A methionine on a β-strand of the bacterial phosphohistidine phosphatase SixA offers its backbone for pairing with another protein, beside a helix that carries acidic side chains. The binder directed at this surface is a 126-residue nanobody. Its structures and binding effects, however plausible, are computed predictions and have not been measured.

Target sequence: MLLHLLRHAHAVAETEDPNRPLSTRGLGELARLARFLKPTACFNPAQVWHSPLVRSAQTADMIVEHLGLDVVMVETPGLLPEDDVEIMAERLAEFPPNFELALVGHEPHLSALASLLVRGKASPVLFELKKGALLTLEPTRGEHKKTGRPRWRVRWQVAPELLVPLVAPVPVATNFKTP

Starting design: QVQLQESGGGLVQAGGSLRLSCAASERTSDFSLMGWFRQGPGKEREFAAAILRSVGITYYADSVKGRFTISRDNDKNTVYLQMNSLKPDDTAVYYCAAAEEYIRRRLGRPDLYDYWGQGTQVTVSS

Structure prediction before any mutation:
Amino acid sequence: MLLHLLRHAHAVAETEDPNRPLSTRGLGELARLARFLKPTACFNPAQVWHSPLVRSAQTADMIVEHLGLDVVMVETPGLLPEDDVEIMAERLAEFPPNFELALVGHEPHLSALASLLVRGKASPVLFELKKGALLTLEPTRGEHKKTGRPRWRVRWQVAPELLVPLVAPVPVATNFKTP
Amino acid sequence: QVQLQESGGGLVQAGGSLRLSCAASERTSDFSLMGWFRQGPGKEREFAAAILRSVGITYYADSVKGRFTISRDNDKNTVYLQMNSLKPDDTAVYYCAAAEEYIRRRLGRPDLYDYWGQGTQVTVSS
Repeated sequence: MLLHLLRHAHAVAETEDPNRPLSTRGLGELARLARFLKPTACFNPAQVWHSPLVRSAQTADMIVEHLGLDVVMVETPGLLPEDDVEIMAERLAEFPPNFELALVGHEPHLSALASLLVRGKASPVLFELKKGALLTLEPTRGEHKKTGRPRWRVRWQVAPELLVPLVAPVPVATNFKTP
Repeated sequence: QVQLQESGGGLVQAGGSLRLSCAASERTSDFSLMGWFRQGPGKEREFAAAILRSVGITYYADSVKGRFTISRDNDKNTVYLQMNSLKPDDTAVYYCAAAEEYIRRRLGRPDLYDYWGQGTQVTVSS
């Protein structure tokens, strides 16, 4: 199984819009993440789960649209910031070994869930996911001795500040090396 | 058993407006997506609009964008289609539809939708 934990992208302040849709900044960061992921084929979930909050649903919609994925989108209870991570961990155990799943969620829930899966305890948290950051986990063959649950490991983490344009236009030819 | 009941169809002059309603049975929490399709004379059923039930994100066919507005009232288990600036080409039977699953690329496909109303006739005269 491959599990993608995506924190919703930057949203407008509640004072600007009480529904807190994605901001222009958040949309831009999400587009850059999708551009980074698309050629890698490293983000190809069979389903994308999102919380019932607008910013989560919009993040899921936009990432799937940018990547052109033909996948089931599921509004999922248990992904709110204060939801119990044990409930989500139990649901994740029901998936087959080859399943690839994306969760679009919130802090502190995603960090606590990842800590539970990797270490066997949700607190203290081992991770900090910035808005629009991706943390991808996979189960190992090992188990947490106390609970018997699968031990997970980090496959990668990427934060939005790493996803600036890789190549800027160079108006004049400047070569540091020639063949 | 899930039932969808459309209302609000009728005859209207070109340039006029109509508001369609679709009331669902007590199981709207089971739907991710609700929407409207239409079938004109001699044409296939085509997508008009859809809305994500809980968060209210909307989608429109290009032919109706800017003229039609889909909305919902979750307390009444109802979705609405506000149709403005109606044209004779908008004459169709309008069907309410609901889907348990949301597949972003398939919003315009009838086979995504699990439940259908019986349809309401909209006729736009010149």

Numbering runs sequentially along each chain, without an antibody scheme, and residues are the binder's unless assigned to the target. At the outset, CDR3 lies along target D70 to M73 and reaches the helix at target D61 and E65, while CDR2 covers the start of that helix. The starting design is the first lead.

The first variant carries D30→S, at a CDR1 position with no lasting target contact. Of the two designs, neither is predicted to be the better binder, and the lead is unchanged. The serine also stays clear of the target, which probably explains the indifference.

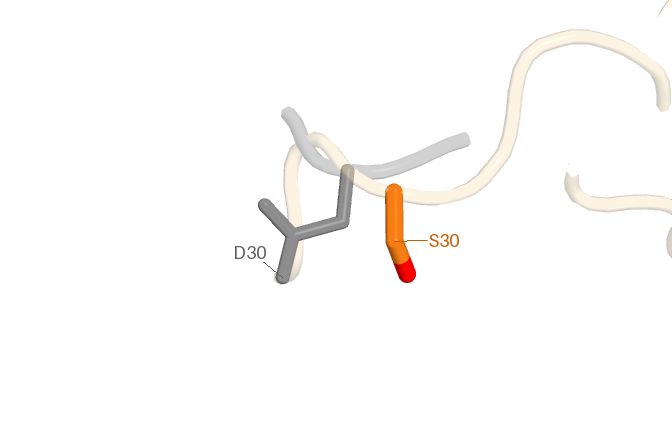
D30→S, with the old side chain gray and the new one orange; target residues, otherwise blue, are too distant to be drawn. In every panel, a dashed line is a polar contact in that particular model; only those that persist from model to model count as bonds in the text.

In I57→T + R106→H, the original isoleucine rests against target A57 and Q58, and the arginine forms a salt bridge with target D70. In silico, the pair should lower affinity, and it is set aside. T57 makes no steady contact, while H106 hydrogen-bonds to target D70. Lost packing, lost charge pairing or both may outweigh the contacts gained elsewhere.

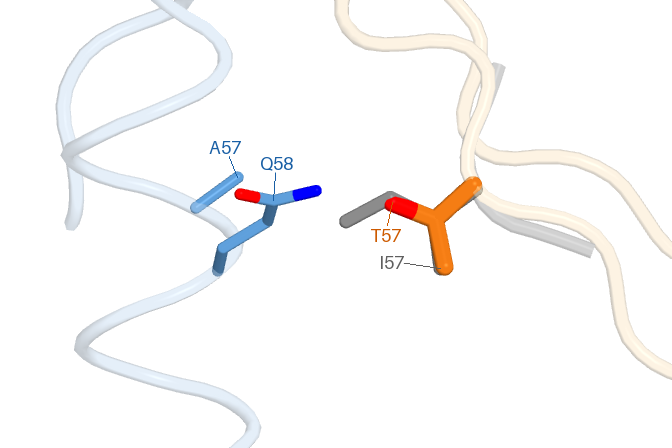
I57→T beside target A57 and Q58.

Y102→D + I103→L alters the middle of CDR3. Y102 lies against target M73, pairs with its backbone and hydrogen-bonds to target D61, while I103 covers target D70, V71 and V72. The binder is now predicted to bind far less readily, and the lead stands. No reliable pose emerges. Exchanging an aromatic ring for a carboxylate near an acidic helix is a plausible cause, although the leucine may contribute.

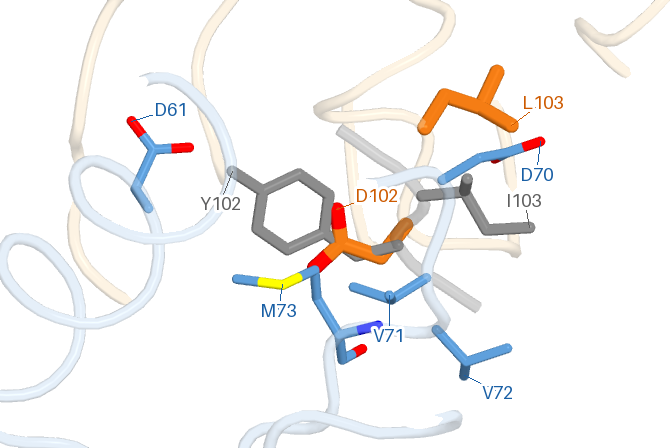
Y102→D + I103→L with target D61 and D70 to M73.

R104→I replaces an arginine that forms salt bridges with target D61 and E65 and touches target V64. The substitution makes predicted binding essentially no different and is not retained. I104 packs against target D61 and E65, and R105 gains a salt bridge to target D70. These contacts apparently make up for the lost ion pairs.

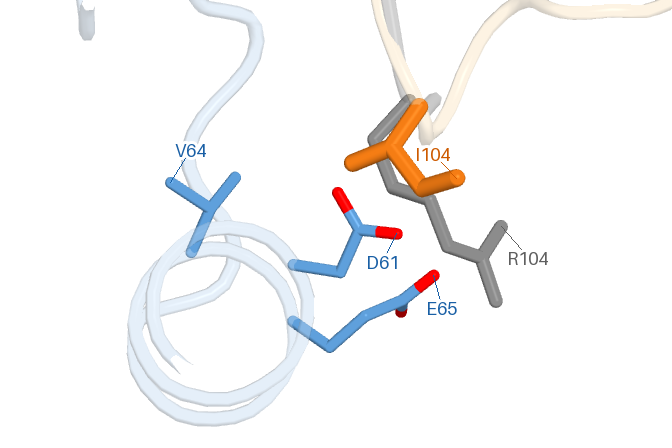
R104→I beside target D61, V64 and E65.

E101→N changes a CDR3 glutamate that leans on target V72. This variant is computed to bind more strongly and becomes the current lead. N101 only grazes target V72, M73 and V74, so its contacts do not explain the gain. Removing a negative charge near an acidic surface may be what helps.

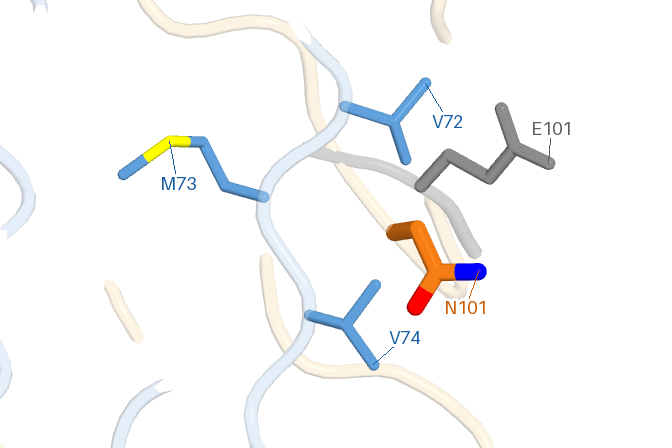
E101→N beside target V72, M73 and V74.

Y59→K + Y102→F replaces two tyrosines. In the current lead, Y59 of CDR2 hydrogen-bonds to target D61, and Y102 does so to target H50 while engaging target M73. The lead is by far the better predicted binder of the two and is kept. F102 preserves the backbone pairing and packing but lacks the hydroxyl, K59 finds no stable partner, and I57 loses its hold on the helix. The lost hydrogen bonds probably matter, though their shares cannot be separated.

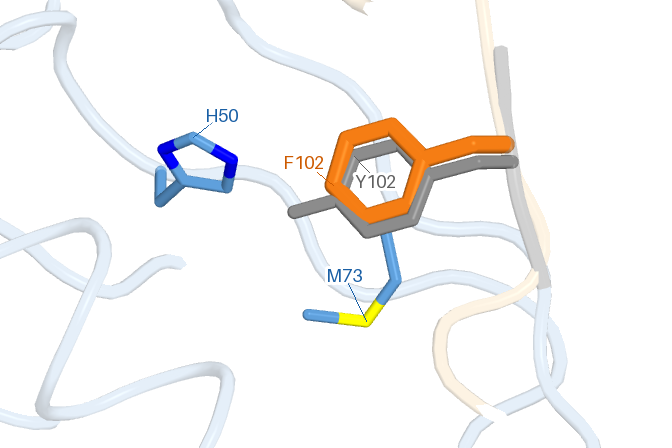
Y102→F with target H50 and M73.

N101→E + R104→P reverts the lightly contacting asparagine and removes the arginine spanning target D61, V64 and E65. By computation, this should reduce affinity, so neither substitution is kept. E101 rests on target V72 again, and P104 touches target M73 instead of the helix. The restored charge, the lost helix contacts and proline's backbone constraint could each contribute.

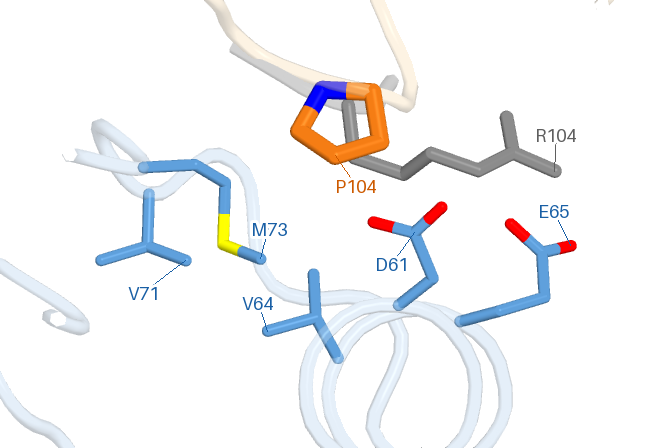
R104→P with target D61, V64, E65, V71 and M73.

V55→I + I103→V enlarges one aliphatic residue and trims another. V55 in CDR2 sits against target L53, V54 and A57, and I103 against target D70 to V72. The variant is expected to bind less readily and is dropped. I55 loses target L53, whereas V103 keeps the same partners with less surface. Either position may be sensitive to size.

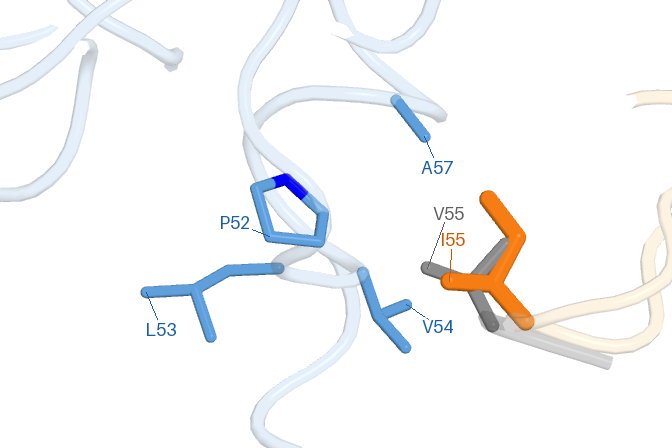
V55→I beside target P52, L53, V54 and A57.

R106→M replaces an arginine that both packs against target D70 and pairs with its charge. Modelled binding is about the same, and the lead remains. M106 preserves the packing while R105 takes up the salt bridge, which suggests that the neighboring arginines can cover for each other.

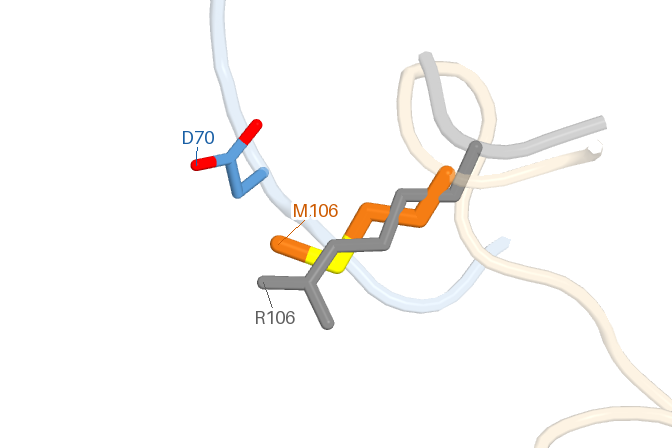
R106→M beside target D70.

L52→T changes a CDR2 leucine with no persistent target contact. This binder is predicted to bind more weakly than the current lead and is discarded. T52 has no steady contact either, so the interface offers no direct explanation. The leucine may instead support the conformation of the binding loops.

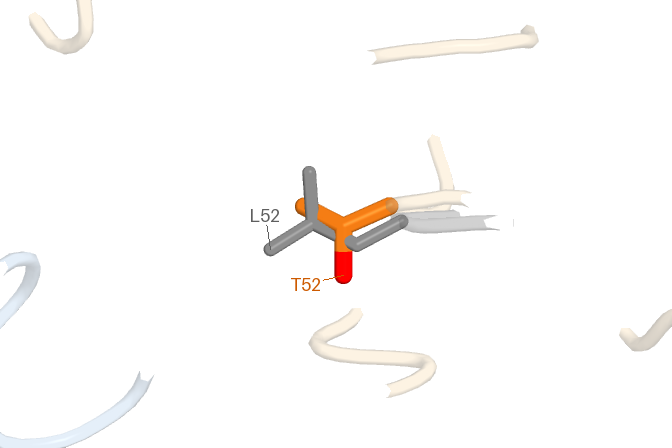
L52→T, with no target residue near enough to be drawn.

In N101→E + R105→S, the asparagine brushes the target strand, while the arginine forms a salt bridge with target E65 and lies on target G68 and L69. Neither design is clearly the better binder in the prediction, and the lead is retained. E101 grazes target V72, S105 hydrogen-bonds to target D70, and Y102 regains its bond to target D61. Since asparagine was earlier preferred at 101, these bonds may offset the glutamate's return.

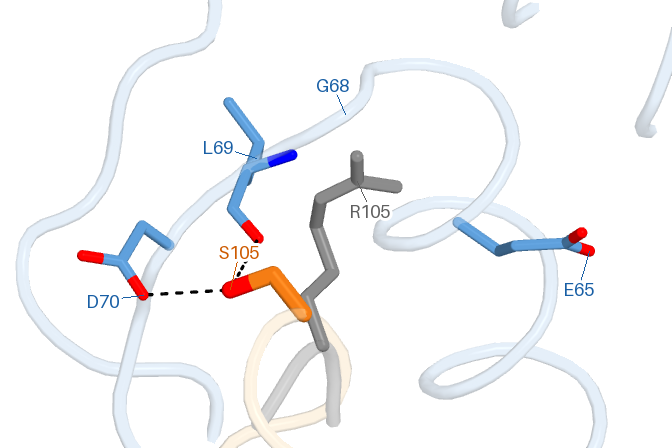
R105→S with target E65, G68, L69 and D70.

R104→N puts a short amide in place of the arginine contacting target D61, V64 and E65. In silico, it should lower affinity, and it is not adopted. N104 hydrogen-bonds to target D61 and touches target M73, while Y59 loses its own bond to target D61. Because isoleucine was tolerated here, lost packing along the helix seems a likelier cause than lost charge.

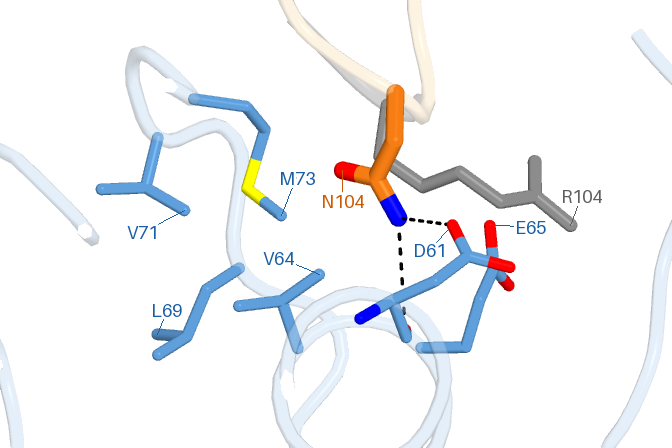
R104→N with target D61, V64, E65, L69, V71 and M73.

S32→T + R104→I changes a CDR1 serine that just reaches target E75, together with the same helix-facing arginine. The pair makes predicted binding stronger, and this variant becomes the current lead. T32 packs against target E75, I104 covers target D61, V64 and E65, and Y102 again bonds to target D61. Broader packing is the likely benefit. R104→I alone was neutral in the starting design, but S32→T is never tested alone, so the credit belongs to the pair.

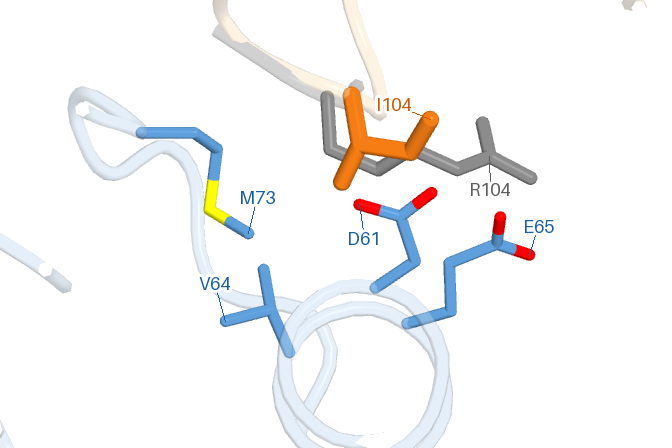
R104→I with target D61, V64, E65 and M73.

L52→V shortens a leucine that now lightly brushes target D61. The variant is computed to bind much more weakly, and the leucine stays. V52 merely grazes target E75, and the small contact shifts do not account for so large a loss. Valine and threonine are both shorter than leucine and β-branched, so both may support the loops poorly.

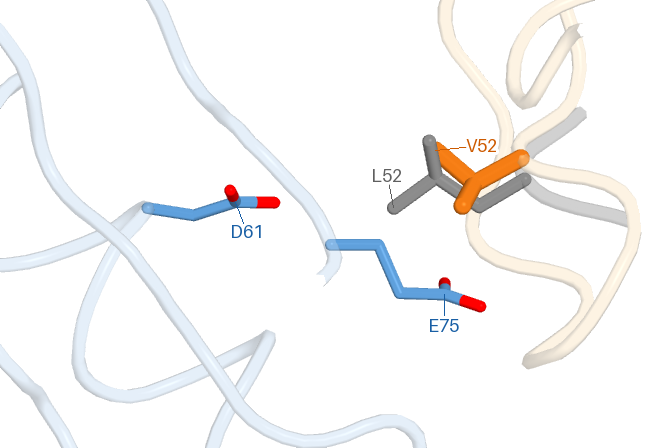
L52→V with target D61 and E75.

S54→N + Y102→D replaces a CDR2 serine hydrogen-bonded to target E75 and the tyrosine that engages target H50, D61 and M73. The binder is expected to bind far less readily, and the variant is rejected. It cannot be placed on the target with confidence. Both variants containing D102 fail this way, which points toward the aspartate, although neither isolates it.

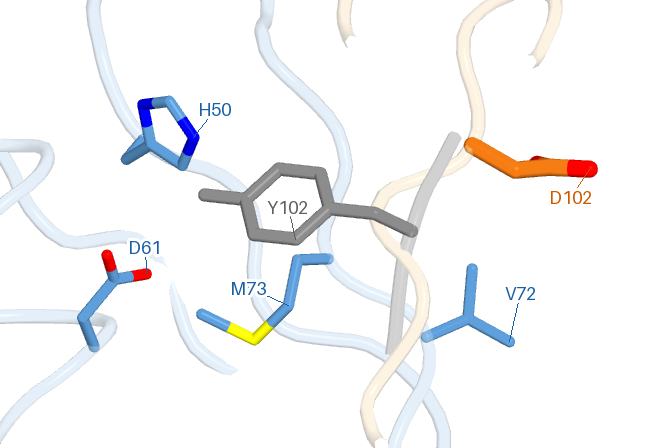
Y102→D laid onto the earlier design's pose, with target H50, D61, V72 and M73.

The best design overall carries S32→T + E101→N + R104→I. It is predicted to bind far better than the starting design, and its interface is modelled with confidence.

Final design: QVQLQESGGGLVQAGGSLRLSCAASERTSDFTLMGWFRQGPGKEREFAAAILRSVGITYYADSVKGRFTISRDNDKNTVYLQMNSLKPDDTAVYYCAAAENYIIRRLGRPDLYDYWGQGTQVTVSS

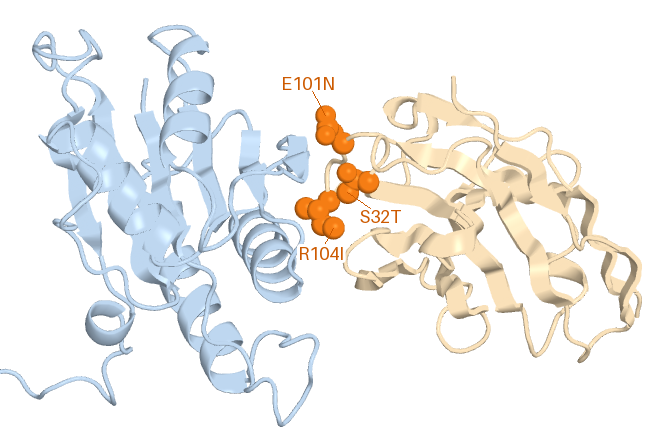
The final complex, with the target pale blue, the binder pale orange and the side chains that differ from the start as orange spheres.

The predictions favor a binder that pairs with the target's strand while packing along the adjacent helix. Tyrosine at 102 links the two, lying on target M73 and hydrogen-bonding to target H50 and D61. Around it, the preferred residues are a neutral asparagine at 101, isoleucine at 103, and isoleucine at 104 together with threonine at 32. An arginine at 105 or 106 suits target D70, though each position tolerates a replacement. In CDR2, the favored design keeps aliphatic V55 and I57 against the helix, the hydroxyls of S54 and Y59 for target E75 and D61, and leucine at 52 despite its scant contact. The predictions argue against short β-branched residues at 52 and a short polar residue at 104. On the less certain evidence of paired substitutions, they also disfavor aspartate at 102, proline at 104, the loss of both tyrosine hydroxyls, and resizing the aliphatic residues at 55, 57 and 103.